The target is a nucleotidyltransferase family protein from Rhodobacterales, possibly a single domain of it.

Target sequence: MERLHPSDRPVLQAEALIAVLAAHEVRWVLCGSQVLALHGAKLVPNDLDVVPELSPENLARVAECLRSLNAVRAYLDGWGGATLAECEDWRVGAATAEALDWLYVTPLGMLDIVVEFAAPYAELMQGAIELEAAGVPYRACDPRKVLRALERRDRSKDAARRAEYARLRRELGVA

Its site spans helix, strand and loop, mixing acidic side chains with tryptophans and arginines. The binder is a 72-residue miniprotein.

Starting sequence: DERLKKVIVLVDSDDEELKELFVRQINSAAKRLIASGAGKDAIKKALYRKAKRFSEKNGVKASLILEFVPVQ

Structure prediction before any mutation:
């Protein structure tokens, strides 16, 4: 696959990314705003948020998945966590949680490997539902587990985003 | 040679669950880094990077103060 630029933000092809994760037998759970979109939130997810199991074997599979995608570390302007040059020069090395914990630019869209979002993999898997993307099974976490985290993150967003979360909170029975 | 002695976590939030989450994530990352034999600079870079990722993902300001001491 073509290697993109750290500042590129290609359109998300979620089913294609899910298929690549499945081809590498990655154990993961869908988290983040796409979970809310699956439950009717009027959101357009910009990336696929992947929370992997942290076993060494599974992290090695994540690393191979990133290699096959020719993934590039996304340059996160304004955060200062890595320079543009560091993102451009980065290559998949040791398959550790800390090394893999980043947002990646891939030809299939943005892939966010999140070591722990609102909760670690094992907790997010409790009550997770199995879904299919073009015949490929995957698991999505319970939206109630991520809703509070996303409300905190987006607290300063416009009134439409806040109203959408409030509606979803009522529909899911979250206090 | 230096080793990590102390981690002070700072989160600009009154949400105690969020603070506990950050502490857990940082302690887990530090433990894995130490077990892998990572040196001072690698540990600092990784933990500061994790604090910035946590801040972005949760819409808060999360930061660290790290203290290292000489080995022996």
């Amino acid at each position: 696959m073509e290697r993109l630029h750290p500042s590129d933000r290609p359109v998300l092809q979620a089913e294609a990314l899910i298929a690549v994760l499945a081809a590498h037998e990655v154990r993961w759970v869908l988290c983040g705003s796409q979970v809310l979109a699956l439950h009717g939130a009027k959101l357009v997810p910009n990336d696929l948020d992947v929370v992997p199991e942290l076993s060494p074997e599974n992290l090695a599979r994540v690393a191979e998945c990133l290699r096959s995608l020719n993934a590039v570390r996304a340059y996160l302007d304004g955060w200062g966590g890595a320079t543009l040059a560091e993102c451009e020069d980065w290559r998949v090395g040791a398959a550790t949680a800390e090394a893999l914990d980043w947002l990646y630019v891939t030809p299939l869209g943005m892939l966010d490997i999140v070591v722990e979002f609102a909760a670690p993999y094992a907790e997010l898997m409790q009550g997770a539902i199995e879904l299919e993307a073009a015949g490929v099974p995957y698991r999505a976490c319970d939206p109630r587990k991520v809703l509070r985290a996303l409300e905190r993150r987006d607290r300063s967003k416009d009134a439409a985003r806040r109203a959408e979360y409030a509606r979803l909170r009522r529909e899911l029975g979250v206090a | 040679d230096e080793r990590l002695k102390k981690v002070i976590v700072l989160v600009d939030s009154d949400d105690e669950e969020l603070k506990e989450l950050f502490v857990r994530q940082i302690n887990s990352a530090a433990k894995r880094l130490i077990a892998s034999g990572a040196g001072k600079d690698a540990i600092k870079k990784a933990l500061y990077r994790k604090a910035k990722r946590f801040s972005e993902k949760n819409g808060v300001k999360a930061s660290l103060i790290l203290e290292f001491v000489p080995v022996q």

The binder's first helix lies against target Glu98 and Glu116, while its second meets Trp79, Trp102 and the aspartates Asp49, Asp101 and Asp112. All structures and effects on binding described here are computed, not measured. Each mutant is compared with the parent sequence, the best design up to that point.

R53Y has much lower predicted affinity. In the parent, binder Arg53 on the second helix rests against target Trp102, forms salt bridges with Asp101 and Asp112, and hydrogen-bonds to the Ile113 backbone. Tyrosine has no charge to offer the aspartates, and the mutant cannot be placed reliably.

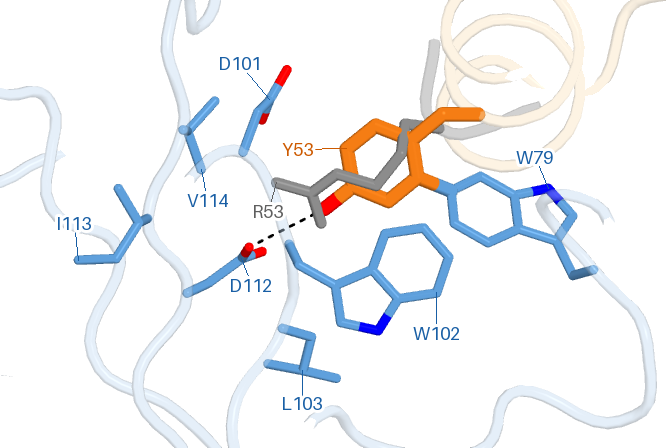
R53Y near target Asp101, Trp102 and Asp112, with the old side chain gray, the new one orange and target residues blue. Here and below, any dashes link polar atoms that lie close in one sampled model; the text follows the consensus of the predictions, so the two can differ.

With R53N, predicted affinity is also far lower, and the binding mode is uncertain. Asparagine can donate hydrogen bonds, but it is neutral and probably too short to span arginine's partners.

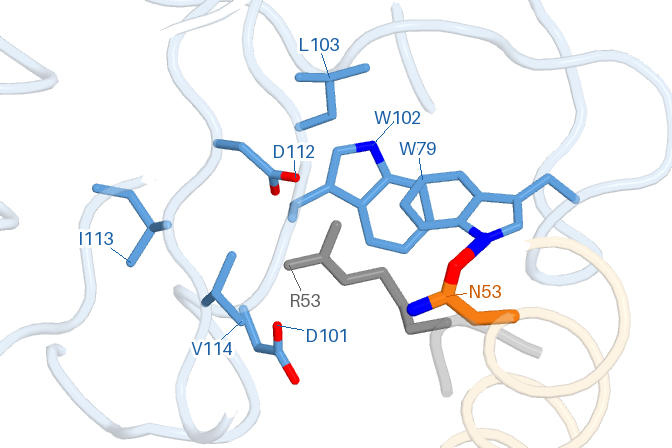
R53N with target Asp101, Asp112 and Ile113.

A29G lowers predicted affinity. Binder Ala29, on the first helix, touches target Glu98. Glycine removes the methyl group and may loosen the helix, though no dependable model of the complex confirms this.

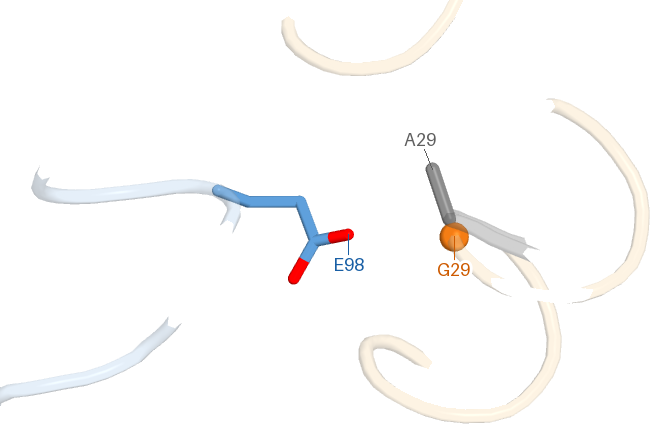
A29G beside target Glu98.

For K50Y/G59Q, predicted affinity falls steeply. Binder Lys50, on the second helix, pairs with target Asp101, whereas loop residue Gly59 only grazes Arg153. Losing the ion pair is a plausible cause, but the pose is unresolved and the two substitutions cannot be separated.

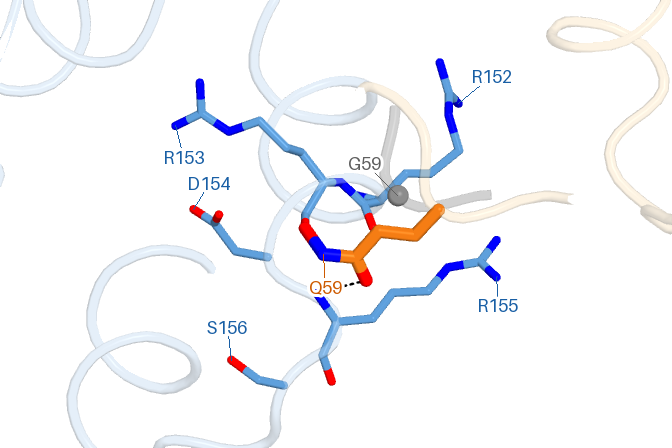
G59Q near target Arg153, Asp154 and Arg155.

A29L gives lower predicted affinity and no clear binding mode. Leucine suits a helix, so the difficulty may be its greasy bulk beside target Glu98.

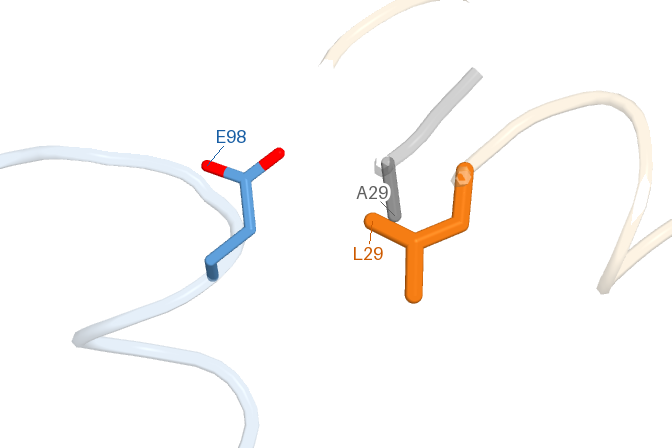
A29L beside target Glu98.

K57R leaves predicted affinity essentially unchanged. Binder Lys57, on the second helix, bridges to target Asp49 and Asp112 and touches Phe117. Arginine keeps only the Asp112 bridge and leans on Trp79 and Arg153. Binder Arg53 meanwhile gives up its bonds to Asp112 and Ile113 for contact with Trp79 and Gly80. Gains and losses appear to cancel, and lysine stays.

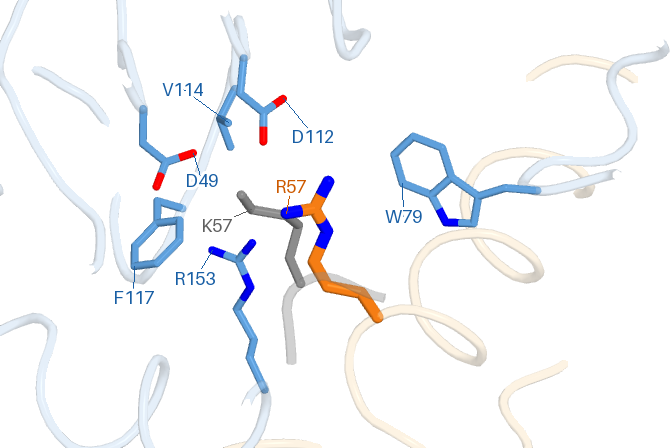
K57R among target Asp49, Trp79, Asp112 and Arg153.

Predicted affinity is lower for R32Q. Binder Arg32, on the first helix, lies against target Glu98 and forms a salt bridge with it. Glutamine is polar but cannot supply that charge, and the mutant's placement is doubtful.

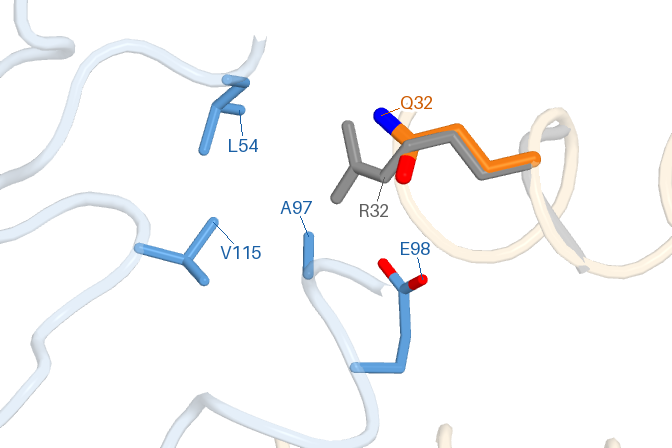
R32Q laid onto the parent's pose, near target Ala97 and Glu98.

A29R lowers predicted affinity sharply, leaving no trustworthy pose. A positive charge might seem to suit target Glu98, but binder Arg32 already pairs with it. Together with the glycine and leucine results, this suggests a snug space that alanine fills well.

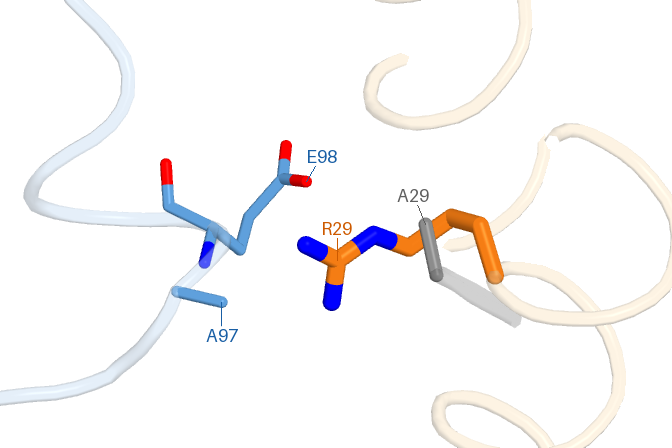
A29R beside target Ala97 and Glu98.

R24L/R53F has far lower predicted affinity and an unsettled binding mode. It removes both the bridge from first-helix Arg24 to target Glu116 and the polar network of binder Arg53. The other changes at position 53 suggest that the latter loss could suffice, so the cost of R24L is unknown.

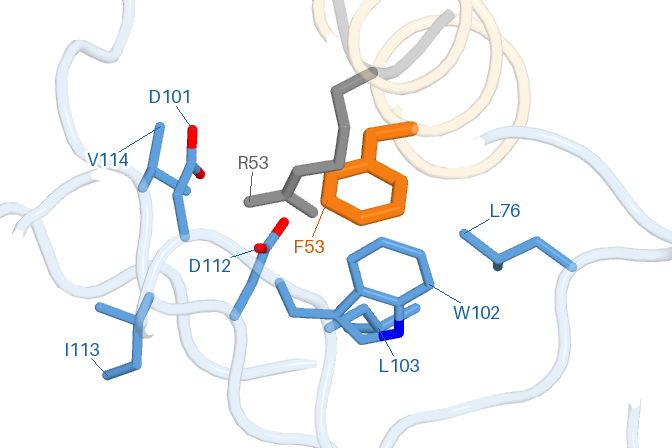
R53F with target Asp101, Trp102 and Asp112.

With D15W, predicted affinity declines. Binder Asp15 sits in a loop and forms a salt bridge with target Arg152. Tryptophan replaces it with a bulky ring, but without a reliable pose the cause of the decline remains open.

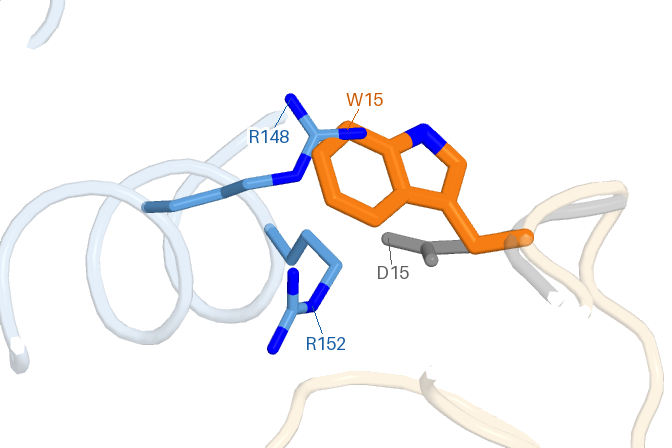
D15W laid onto the parent's pose, near target Arg148 and Arg152.

R53Q lowers predicted affinity, although less severely than the other replacements there. The pose is again uncertain. Glutamine may retain some of arginine's reach and hydrogen bonding, but it lacks the charge for target Asp101 and Asp112.

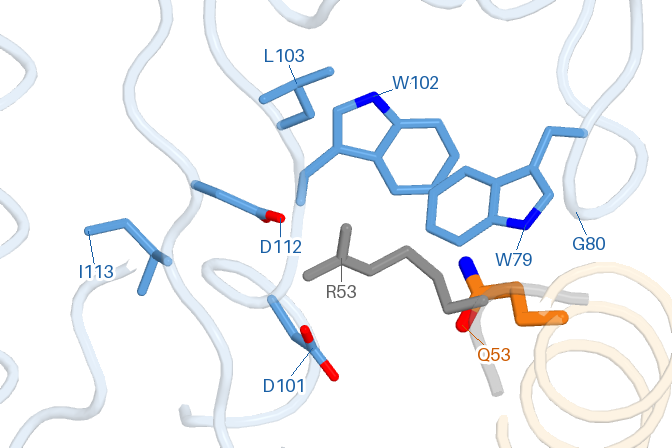
R53Q with target Asp101, Asp112 and Ile113.

Predicted affinity is much lower for R32I, which cannot be positioned with confidence. Like glutamine, isoleucine forfeits the bridge to target Glu98. Its branched, nonpolar side chain also offers no hydrogen bond, which may explain the larger penalty.

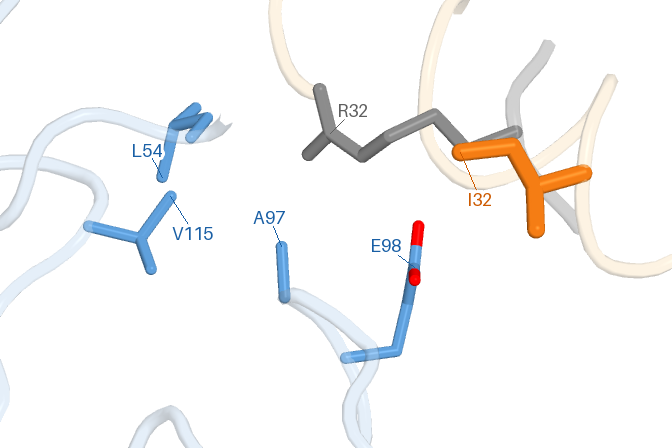
R32I near target Ala97 and Glu98.

S28R/E56R has much higher predicted affinity. Binder Ser28, on the first helix, makes no steady contact, whereas Arg28 reaches target Glu116 and Glu123, and the bridge from binder Arg24 to Glu116 disappears. On the second helix, Arg56 lies against target Trp79 as Glu56 did. The new ion pairs and a cation beside the indole ring could both help, so neither substitution can take sole credit. This mutant becomes the parent sequence.

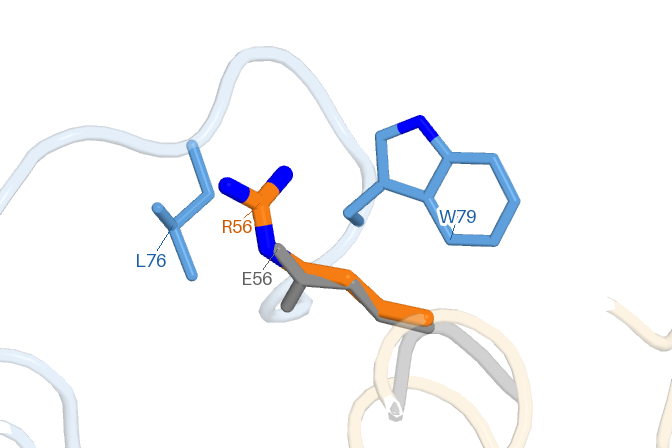
E56R beside target Leu76 and Trp79.

For L21V/A29P, predicted affinity is far lower. On the first helix, binder Leu21 rests on target Ala118, which the shorter valine only brushes. Pro29 contacts Glu98 more than alanine does in this parent, but binder Arg32 loses contact with Ala97. Proline may distort the helix, though either substitution could contribute.

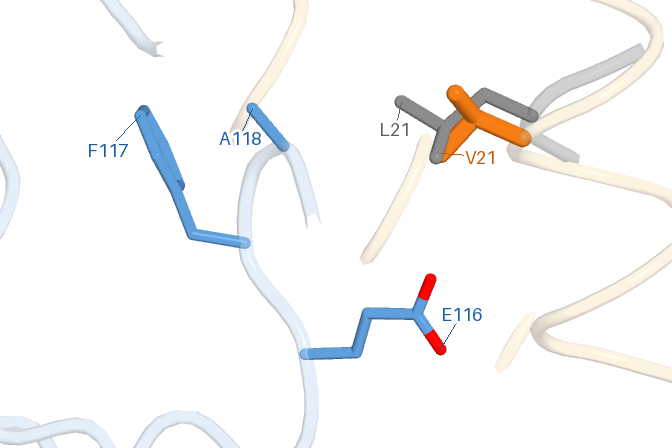
L21V near target Phe117 and Ala118.

K50M lowers predicted affinity greatly. Methionine resembles lysine in shape, yet it hardly meets target Asp101 and cannot form the salt bridge. Binder Gln25 also loses its hydrogen bond to the Phe117 backbone. The result points to charge as the useful property of Lys50.

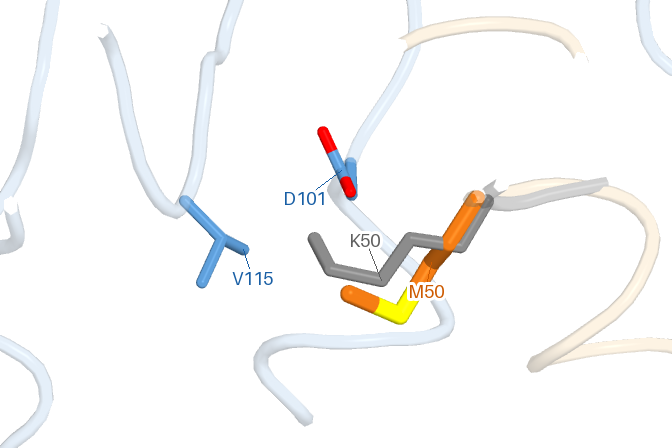
K50M near target Asp101 and Val115.

Predicted affinity is higher with D15N. Asparagine gives up the salt bridge to target Arg152 and makes only glancing contact there. Elsewhere, binder Lys57 gains backbone hydrogen bonds with Arg153 and Arg155, and Arg28 meets Pro120, while Gln25 and Lys57 lose contacts with Phe117. The gain may come from this resettling, which the local contact does not explain. The bridge is evidently dispensable, so tryptophan's earlier penalty may reflect bulk. D15N joins the parent sequence.

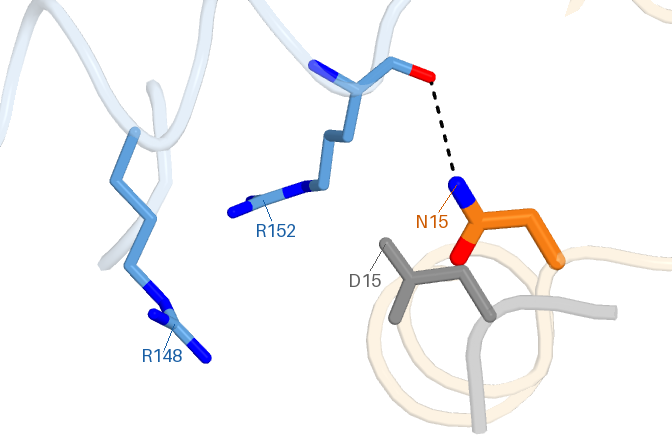
D15N near target Arg148 and Arg152.

K50D brings far lower predicted affinity and no credible pose. It replaces the cation facing target Asp101 with a like charge. Repulsion is probable, although the methionine result suggests that losing the salt bridge is costly enough.

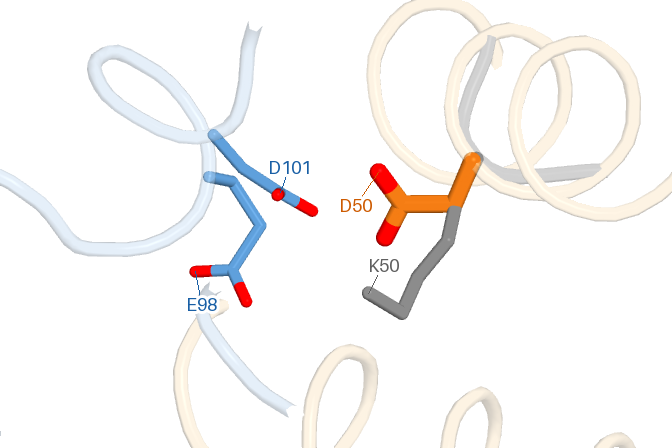
K50D laid onto the parent's pose, near target Glu98 and Asp101.

K52A raises predicted affinity. Binder Lys52, on the second helix, lies across target Trp79, Gly80 and Gly81 without a salt bridge, and alanine touches only Gly80. A small, helix-favoring residue may sit more easily against this loop, though the contacts alone do not explain the gain. The substitution is kept.

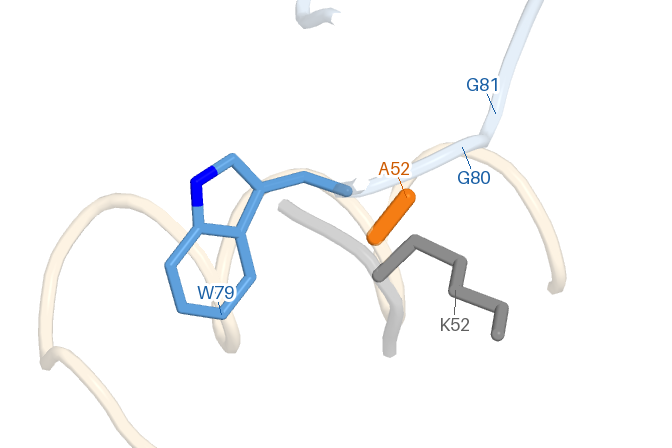
K52A against target Trp79, Gly80 and Gly81.

The best design overall is therefore D15N/S28R/K52A/E56R, with a confidently modelled interface and much higher predicted affinity than the starting design.

Final sequence: DERLKKVIVLVDSDNEELKELFVRQINRAAKRLIASGAGKDAIKKALYRKAARFSRKNGVKASLILEFVPVQ

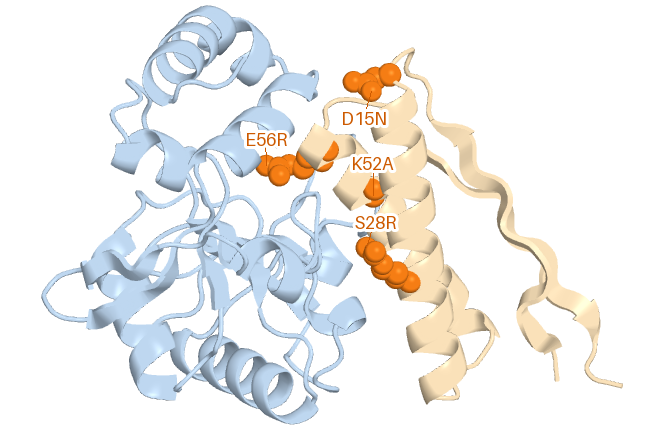
The final complex, with the target pale blue, the binder pale orange and side chains that differ from the start as orange spheres.

The predictions favor a binder that presents long, positive side chains to the target's carboxylates. On the second helix, Arg53 engages target Asp101 and Asp112, Lys50 supports it at Asp101, and Lys57 reaches Asp49 and Asp112, with arginine an even trade at position 57. On the first helix, Arg32 pairs with target Glu98. Arg28 at target Glu116 and Arg56 against Trp79 are favored as a pair.

Elsewhere, the models prefer modest side chains: alanine at binder position 29 beside target Glu98, alanine at 52 against Gly80, and asparagine at 15. They disfavor neutral replacements at 32, 50 and 53, an acid at 50, tryptophan at 15, and either glycine or a bulky residue at 29. Shortening Leu21 together with placing proline at 29 is also predicted to weaken binding.